# A nanobody against a Bartonella HIT domain protein

A phenylalanine in a surface loop of the target sits between an isoleucine and a proline, forming a nonpolar patch with more polar loops and a helix nearby. The target is a HIT domain-containing protein from an unclassified Bartonella, and the binder is a 115-residue nanobody. The structures here are modeled, and every effect on binding is a prediction drawn from them.

Target sequence: MNSQFSLDKRLENDTKLICSLKICDLRLLDDSRWPWLVLIPRIANVVELHMLDQTSQSAIFAEMMSVSQALHNIFPDAKINTGALGNIVRQLHIHIIARHENDVNWPGPVWGVAGKIAYDDEAAFTIMDKIKHALGKDVLN

Starting nanobody: QVQLQESGGGLVQPGGSLRLSCAASGSDEVPSLMGWYRQPPGKQREWVATIWIQGGAFYADSVKGRFAISRDNAKNTVYLQMNDLKPEDTAVYYCNAISRNSRSWGQGTQVTVSS

Numbering is sequential along each chain, not by an antibody scheme. That phenylalanine is the target's Phe75, and the binder's Trp52, Gln54 and Phe58, all in CDR2, gather around it. Framework residues Tyr37 and Trp47 meet the target's Asp120 and the helix beyond. All edits are to the binder, and each candidate is built on the current lead, the best design so far.

## CDR2 at the target's His100 and Asn102

I53N replaces a CDR2 isoleucine that rests against the target's His100 and Asn102. The edit is predicted to weaken affinity, so the starting design stays. Asn53 keeps His100 but loses Asn102, while the binder's Trp52 gives up a hydrogen bond to the backbone of target Ser32. Although these target residues are polar, their ring and carbon atoms may suit a branched hydrocarbon better than an amide.

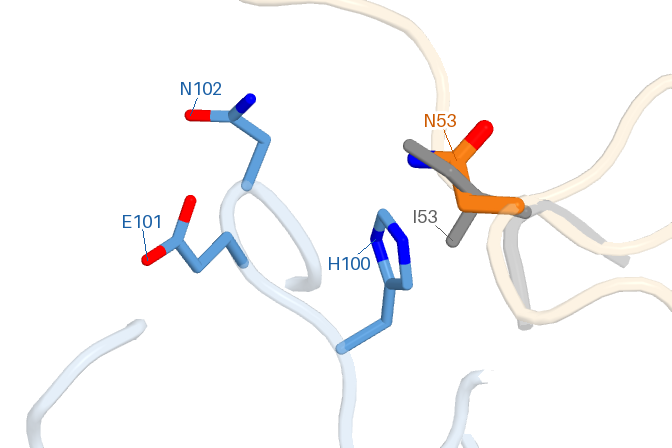
I53N beside target His100, Glu101 and Asn102, with the old side chain in gray, the new one in orange and target residues in blue. Only one of the repeated predictions is pictured each time, with dashes for its possible hydrogen bonds; only those that persist from model to model count as bonds in the text.

I53Y puts an aromatic ring in place of the same isoleucine, by His100 and Asn102. Versus the current lead, it binds worse in the model and is dropped. Tyr53 retains His100 and hydrogen-bonds to Asn102, but the same Trp52 bond disappears. Both substitutions also cost the binder's Gln54 its packing against target Ala98, suggesting that isoleucine helps seat the loop.

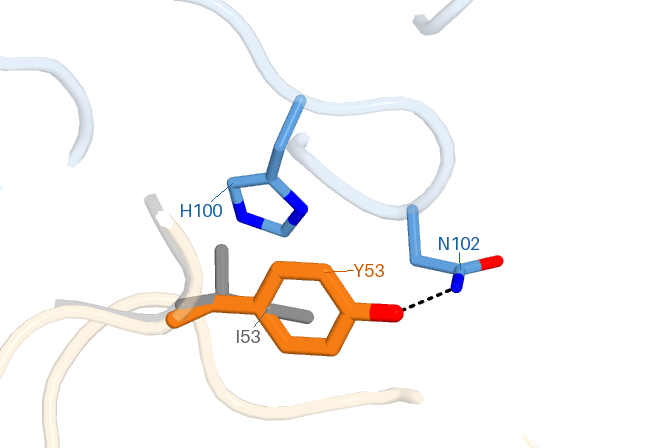
I53Y with target His100 and Asn102.

## CDR1 and CDR3 around the target's Arg33 and Ile117

N101S shortens a CDR3 asparagine that hydrogen-bonds to target Arg33 and touches Gly115. The predicted interaction is essentially undisturbed, and the edit is not kept. Serine preserves both contacts, lies against Arg33 and adds a hydrogen bond to the backbone of target Ala114. Such bonds may gain little where water could serve as well.

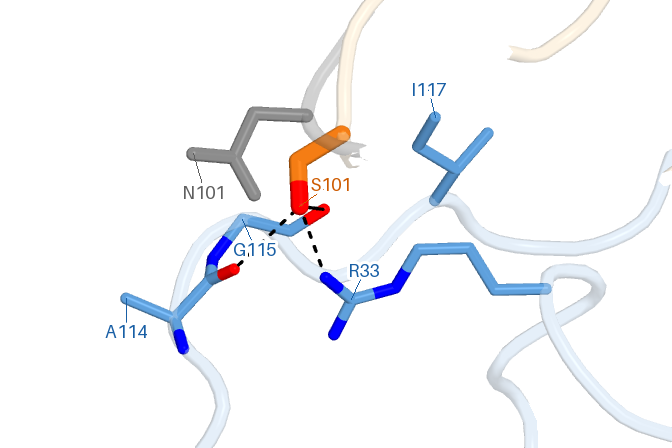
N101S with target Arg33, Ala114, Gly115 and Ile117.

L33H changes a CDR1 leucine that only grazes the target's Ser32. With this edit, the binder is expected to bind more avidly, and it becomes the current lead. His33 lies against that serine and hydrogen-bonds to both its side chain and its backbone. The binder's own Ser32 gains a bond to the backbone of target Arg33, while Trp52 loses its hydrogen bond and Asn101 lets go of Arg33 and Gly115. The likely benefit is that histidine offers a polar loop the partners leucine cannot.

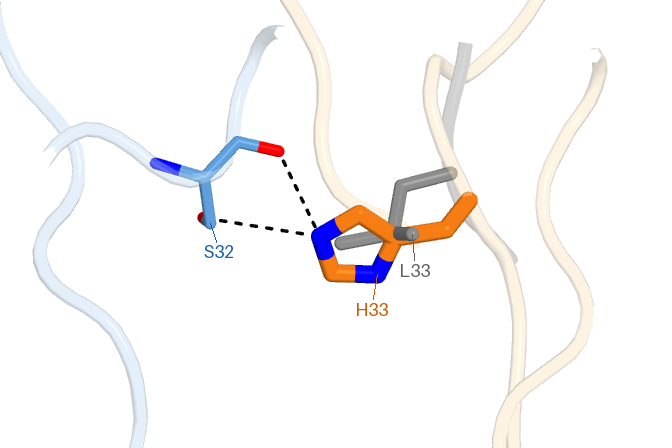
L33H with target Ser32.

S102A removes the hydroxyl from a CDR3 serine at the fringe of target Ile117. Predicted affinity stays about as it is, so serine remains. Alanine is just as peripheral, which probably explains the indifference, although the binder's His33 loses its bond to the side chain of target Ser32.

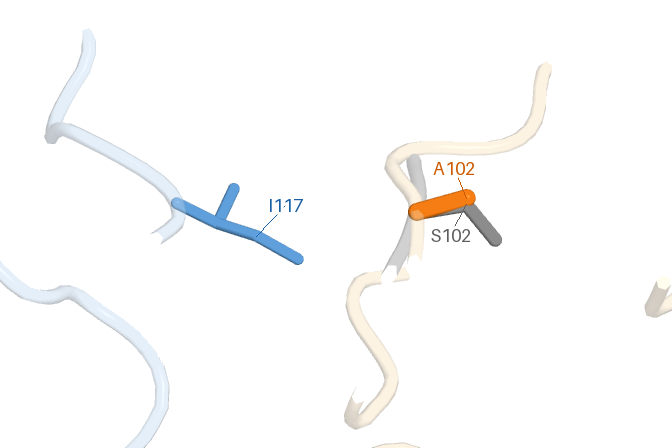
S102A with target Ile117.

S32A and W52F come together. The binder's Ser32 touches target Arg33 and bonds to its backbone, while Trp52 spans target Ser32, Trp34, Pro35, Phe75 and Tyr119. Versus the current lead, the pair is computed to bind better, and both edits are carried forward. Ala32 stays against Arg33 without the hydrogen bond. Phe52 leaves Ser32 and Trp34, keeps the other partners and reaches target Ile127. The smaller ring may fit this hydrophobic pocket more neatly, but neither edit can be credited alone.

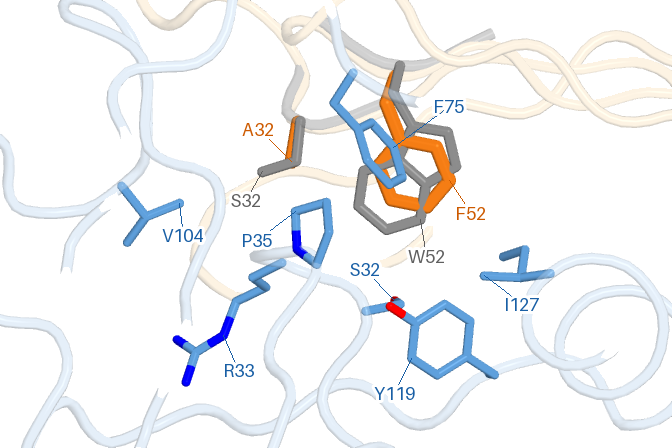
W52F and S32A with target Ser32, Arg33, Pro35, Phe75, Val104, Tyr119 and Ile127.

I98V trims a CDR3 isoleucine that leans on target Ile117. The edit reinforces the predicted interaction and joins the current lead. Valine meets the same Ile117, so the contacts do not explain the gain; a slightly easier fit is only a guess.

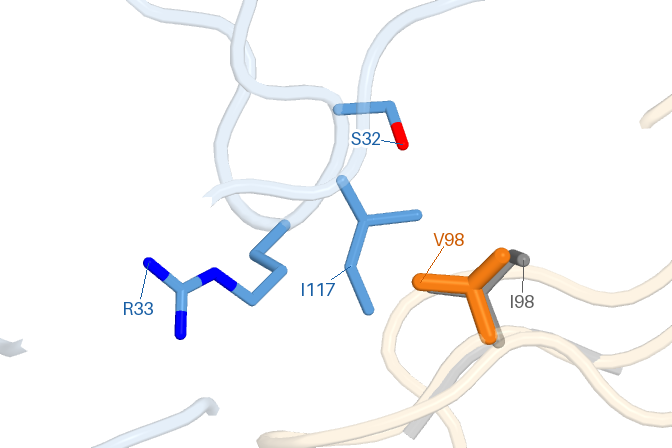
I98V with target Ser32, Arg33 and Ile117.

## The Phe75 patch and the CDR3 edge

G56H adds a side chain where a CDR2 glycine skims target Ile74, Phe75 and Pro76. The binder is now expected to bind far less avidly, and glycine stays. His56 contacts Phe75 and Pro76 and hydrogen-bonds to target Asp77, but the binder's Phe52 loses Phe75 and Tyr119. A bulky ring here seems to make its own contacts at the expense of the central ones.

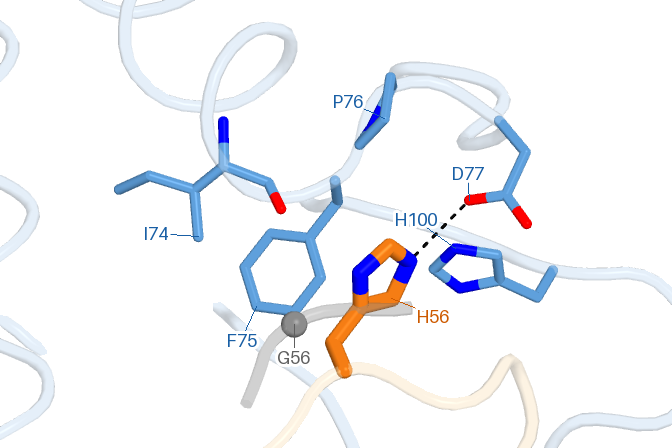
G56H with target Ile74, Phe75, Pro76, Asp77 and His100.

F52Y is paired with R100Y. The binder's Phe52 sits among target Pro35, Phe75, Tyr119 and Ile127; its Arg100 touches target Val104 and bonds through its backbone to Arg33. Together the edits weaken predicted affinity, and neither is kept. Tyr100 preserves the arginine's contacts and adds target Val113, whereas Tyr52 loses Tyr119 and Ile127. A hydroxyl ill suited to the hydrophobic pocket is a plausible cause, though R100Y may contribute.

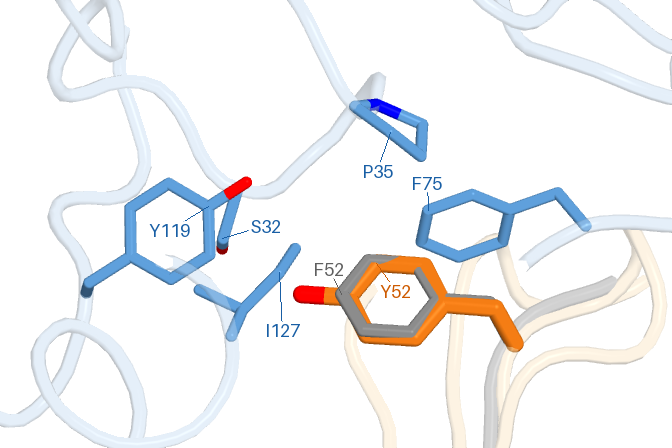
F52Y with target Ser32, Pro35, Phe75, Tyr119 and Ile127.

N101T and S102G alter neighboring CDR3 residues that now only brush target Ile117. Versus the current lead, this candidate binds about equally well in the model and is set aside. Thr101 finds no stable partner, Gly102 remains marginal, and the binder's Arg100 loses its backbone bond to target Arg33. This stretch appears to contribute little.

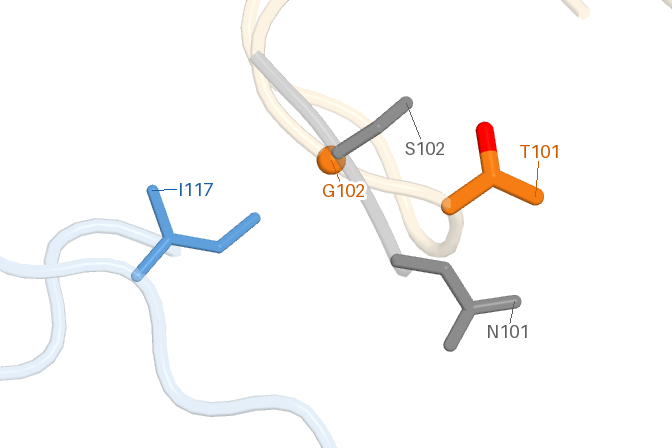
S102G and N101T with target Ile117.

V98W and R103V change the binder's valine against target Ile117 and the arginine that hydrogen-bonds to the backbone of target Ala118. The pair severely undermines the predicted interaction and is discarded. Trp98 still meets Ile117, but Val103 cannot supply the Ala118 bond, and the binder's Arg100 loses both Arg33 and Val104 on the target. Crowding by tryptophan, loss of the arginine, or both may displace CDR3.

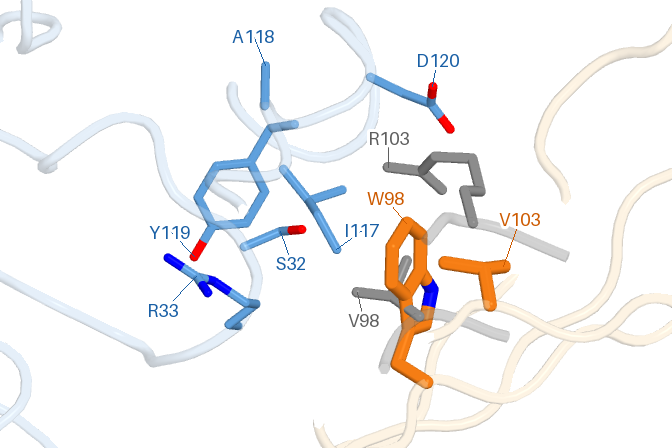
R103V and V98W with target Ser32, Arg33, Ile117, Ala118, Tyr119 and Asp120.

## The CDR2 turn and the neighboring helix

G55L replaces a glycine in light contact with target Ile74, Pro76 and Asp77. With this edit, the binder is predicted to bind much less avidly, so the current lead stands. Leu55 settles against target Pro35, Phe75, Ala78 and His100, while the binder's Gln54 loses Pro35 and Phe75 and bonds to His100 and Asn102 instead. Leucine apparently takes the glutamine's place, and the turn may also need glycine's backbone freedom.

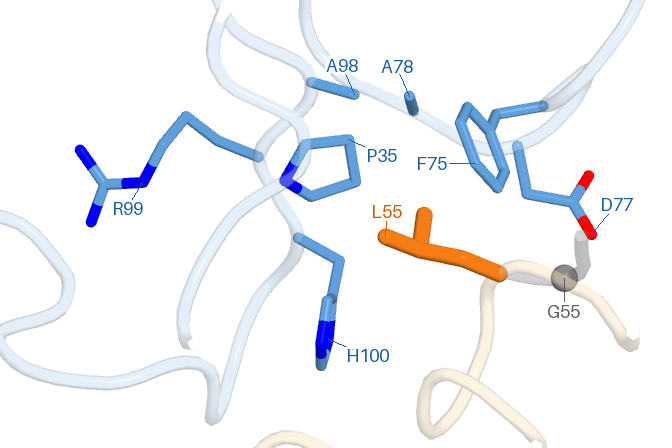
G55L with target Pro35, Phe75, Asp77, Ala78, Ala98, Arg99 and His100.

G56A and S99T each add a methyl group, to the glycine skimming target Ile74, Phe75 and Pro76 and to a CDR3 serine grazing target Arg33 and Ile117. Computed affinity is left much as it is, and neither is adopted. Ala56 nestles against Ile74 and Phe75, Thr99 stays peripheral, and the binder's Ala57 loses a backbone bond to target Lys130. Set beside the histidine result, this suggests that position 56 has room for a methyl but not a ring.

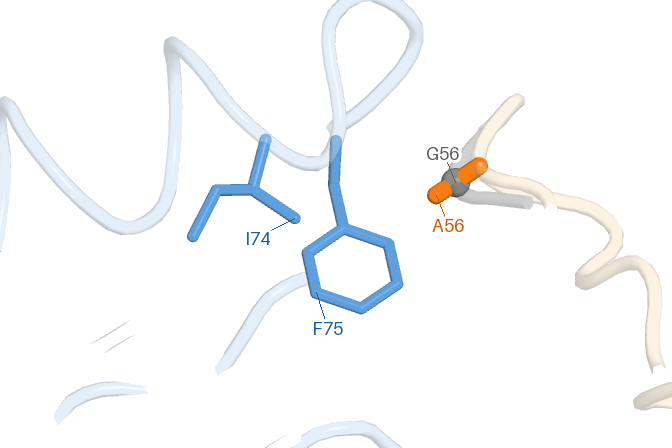
G56A with target Ile74 and Phe75.

I53Y returns on the current lead, where the isoleucine still touches target His100 and Asn102. Versus that lead, it is predicted to bind worse and is dropped. Tyrosine again hydrogen-bonds to Asn102, Gln54 again loses target Ala98, and Phe52 slips off target Tyr119. The preference for isoleucine thus holds in both backgrounds, probably because it keeps its neighbors in position.

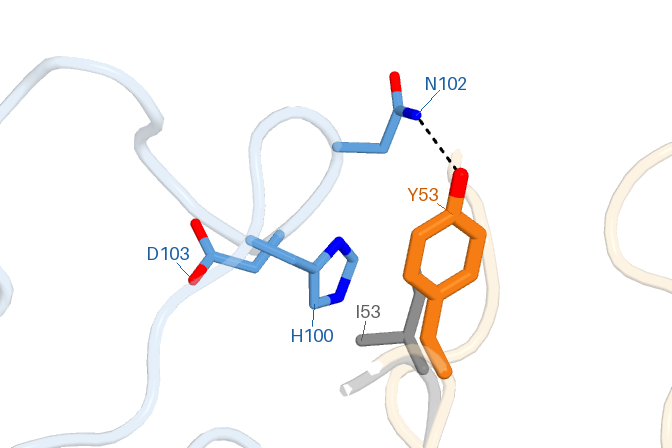
I53Y with target His100, Asn102 and Asp103.

A57T and S102E change the CDR2 alanine whose backbone bonds to target Lys130 and the CDR3 serine near target Ile117. The modeled interaction is largely undisturbed, and the current lead is retained. Thr57 keeps the bond, as a main-chain contact allows, and Glu102 stays at the margin, where its charge is probably solvated.

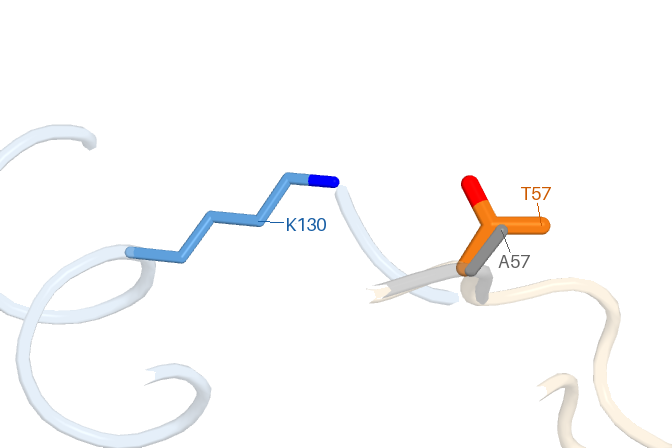
A57T with target Lys130.

A32F and F58Y enlarge the binder's alanine against target Arg33 and the phenylalanine that bridges target Ile74 and Phe75 to Thr126, Ile127 and Lys130 on the helix. With both, the binder is expected to bind far less avidly, and neither is kept. Phe32 gains target Asp103 and Val104, but the binder's Arg100 loses its bond to Arg33. Tyr58 shifts toward target Ala123, abandoning Ile74, Phe75 and Lys130. The broken bridge is a likely cause, though bulk at position 32 could share the blame.

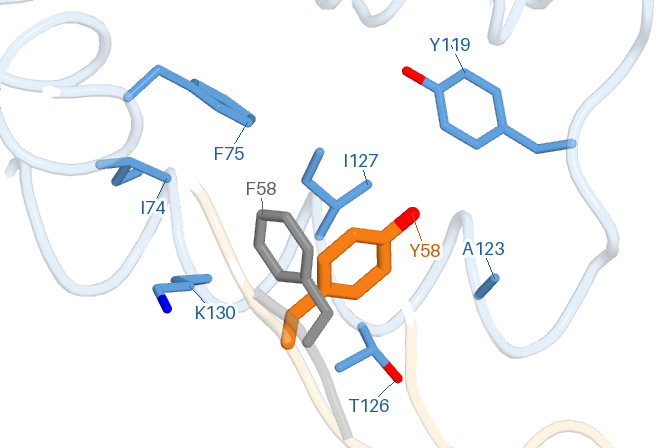
F58Y with target Ile74, Phe75, Tyr119, Ala123, Thr126, Ile127 and Lys130.

## The interface as a whole

The best design overall carries S32A, L33H, W52F and I98V. It is predicted to bind far better than the start, and its interface is modeled with confidence.

Final nanobody: QVQLQESGGGLVQPGGSLRLSCAASGSDEVPAHMGWYRQPPGKQREWVATIFIQGGAFYADSVKGRFAISRDNAKNTVYLQMNDLKPEDTAVYYCNAVSRNSRSWGQGTQVTVSS

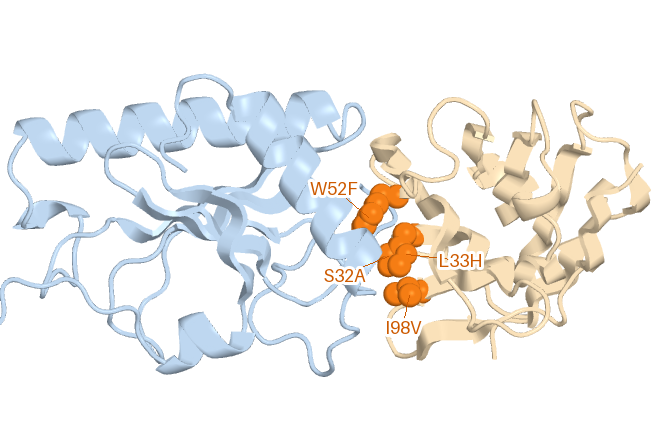
The whole final complex, with the target in pale blue, the binder in pale orange and side chains that differ from the start as orange spheres.

The predictions favor a closely fitted CDR2 around target Phe75: phenylalanines at binder positions 52 and 58, isoleucine at 53, glycine at 55, and glycine or alanine at 56. Gln54, never edited, lies against Phe75 and bonds to the backbone of target Asp77 and Ala98, while framework Tyr37 and Trp47 cover target Asp120 and the helix.

Toward the target's Ser32 and Arg33, they favor a hydrogen-bonding histidine at binder position 33, with a small residue at 32. In CDR3 they favor a compact valine at 98 against target Ile117, and the arginines at 100 and 103 are best retained, though neither was changed alone. Positions 57, 99, 101 and 102 appear tolerant of the substitutions tried.

The models argue against bulk at 55 and 56 and against asparagine or tyrosine at 53. Less certainly, since these edits came in pairs, they disfavor tyrosine at 52 or 58 and large rings at 32 or 98. On this target, a new contact is not expected to pay if it pulls the binder's Phe52, Gln54 or Phe58 away from the Phe75 patch.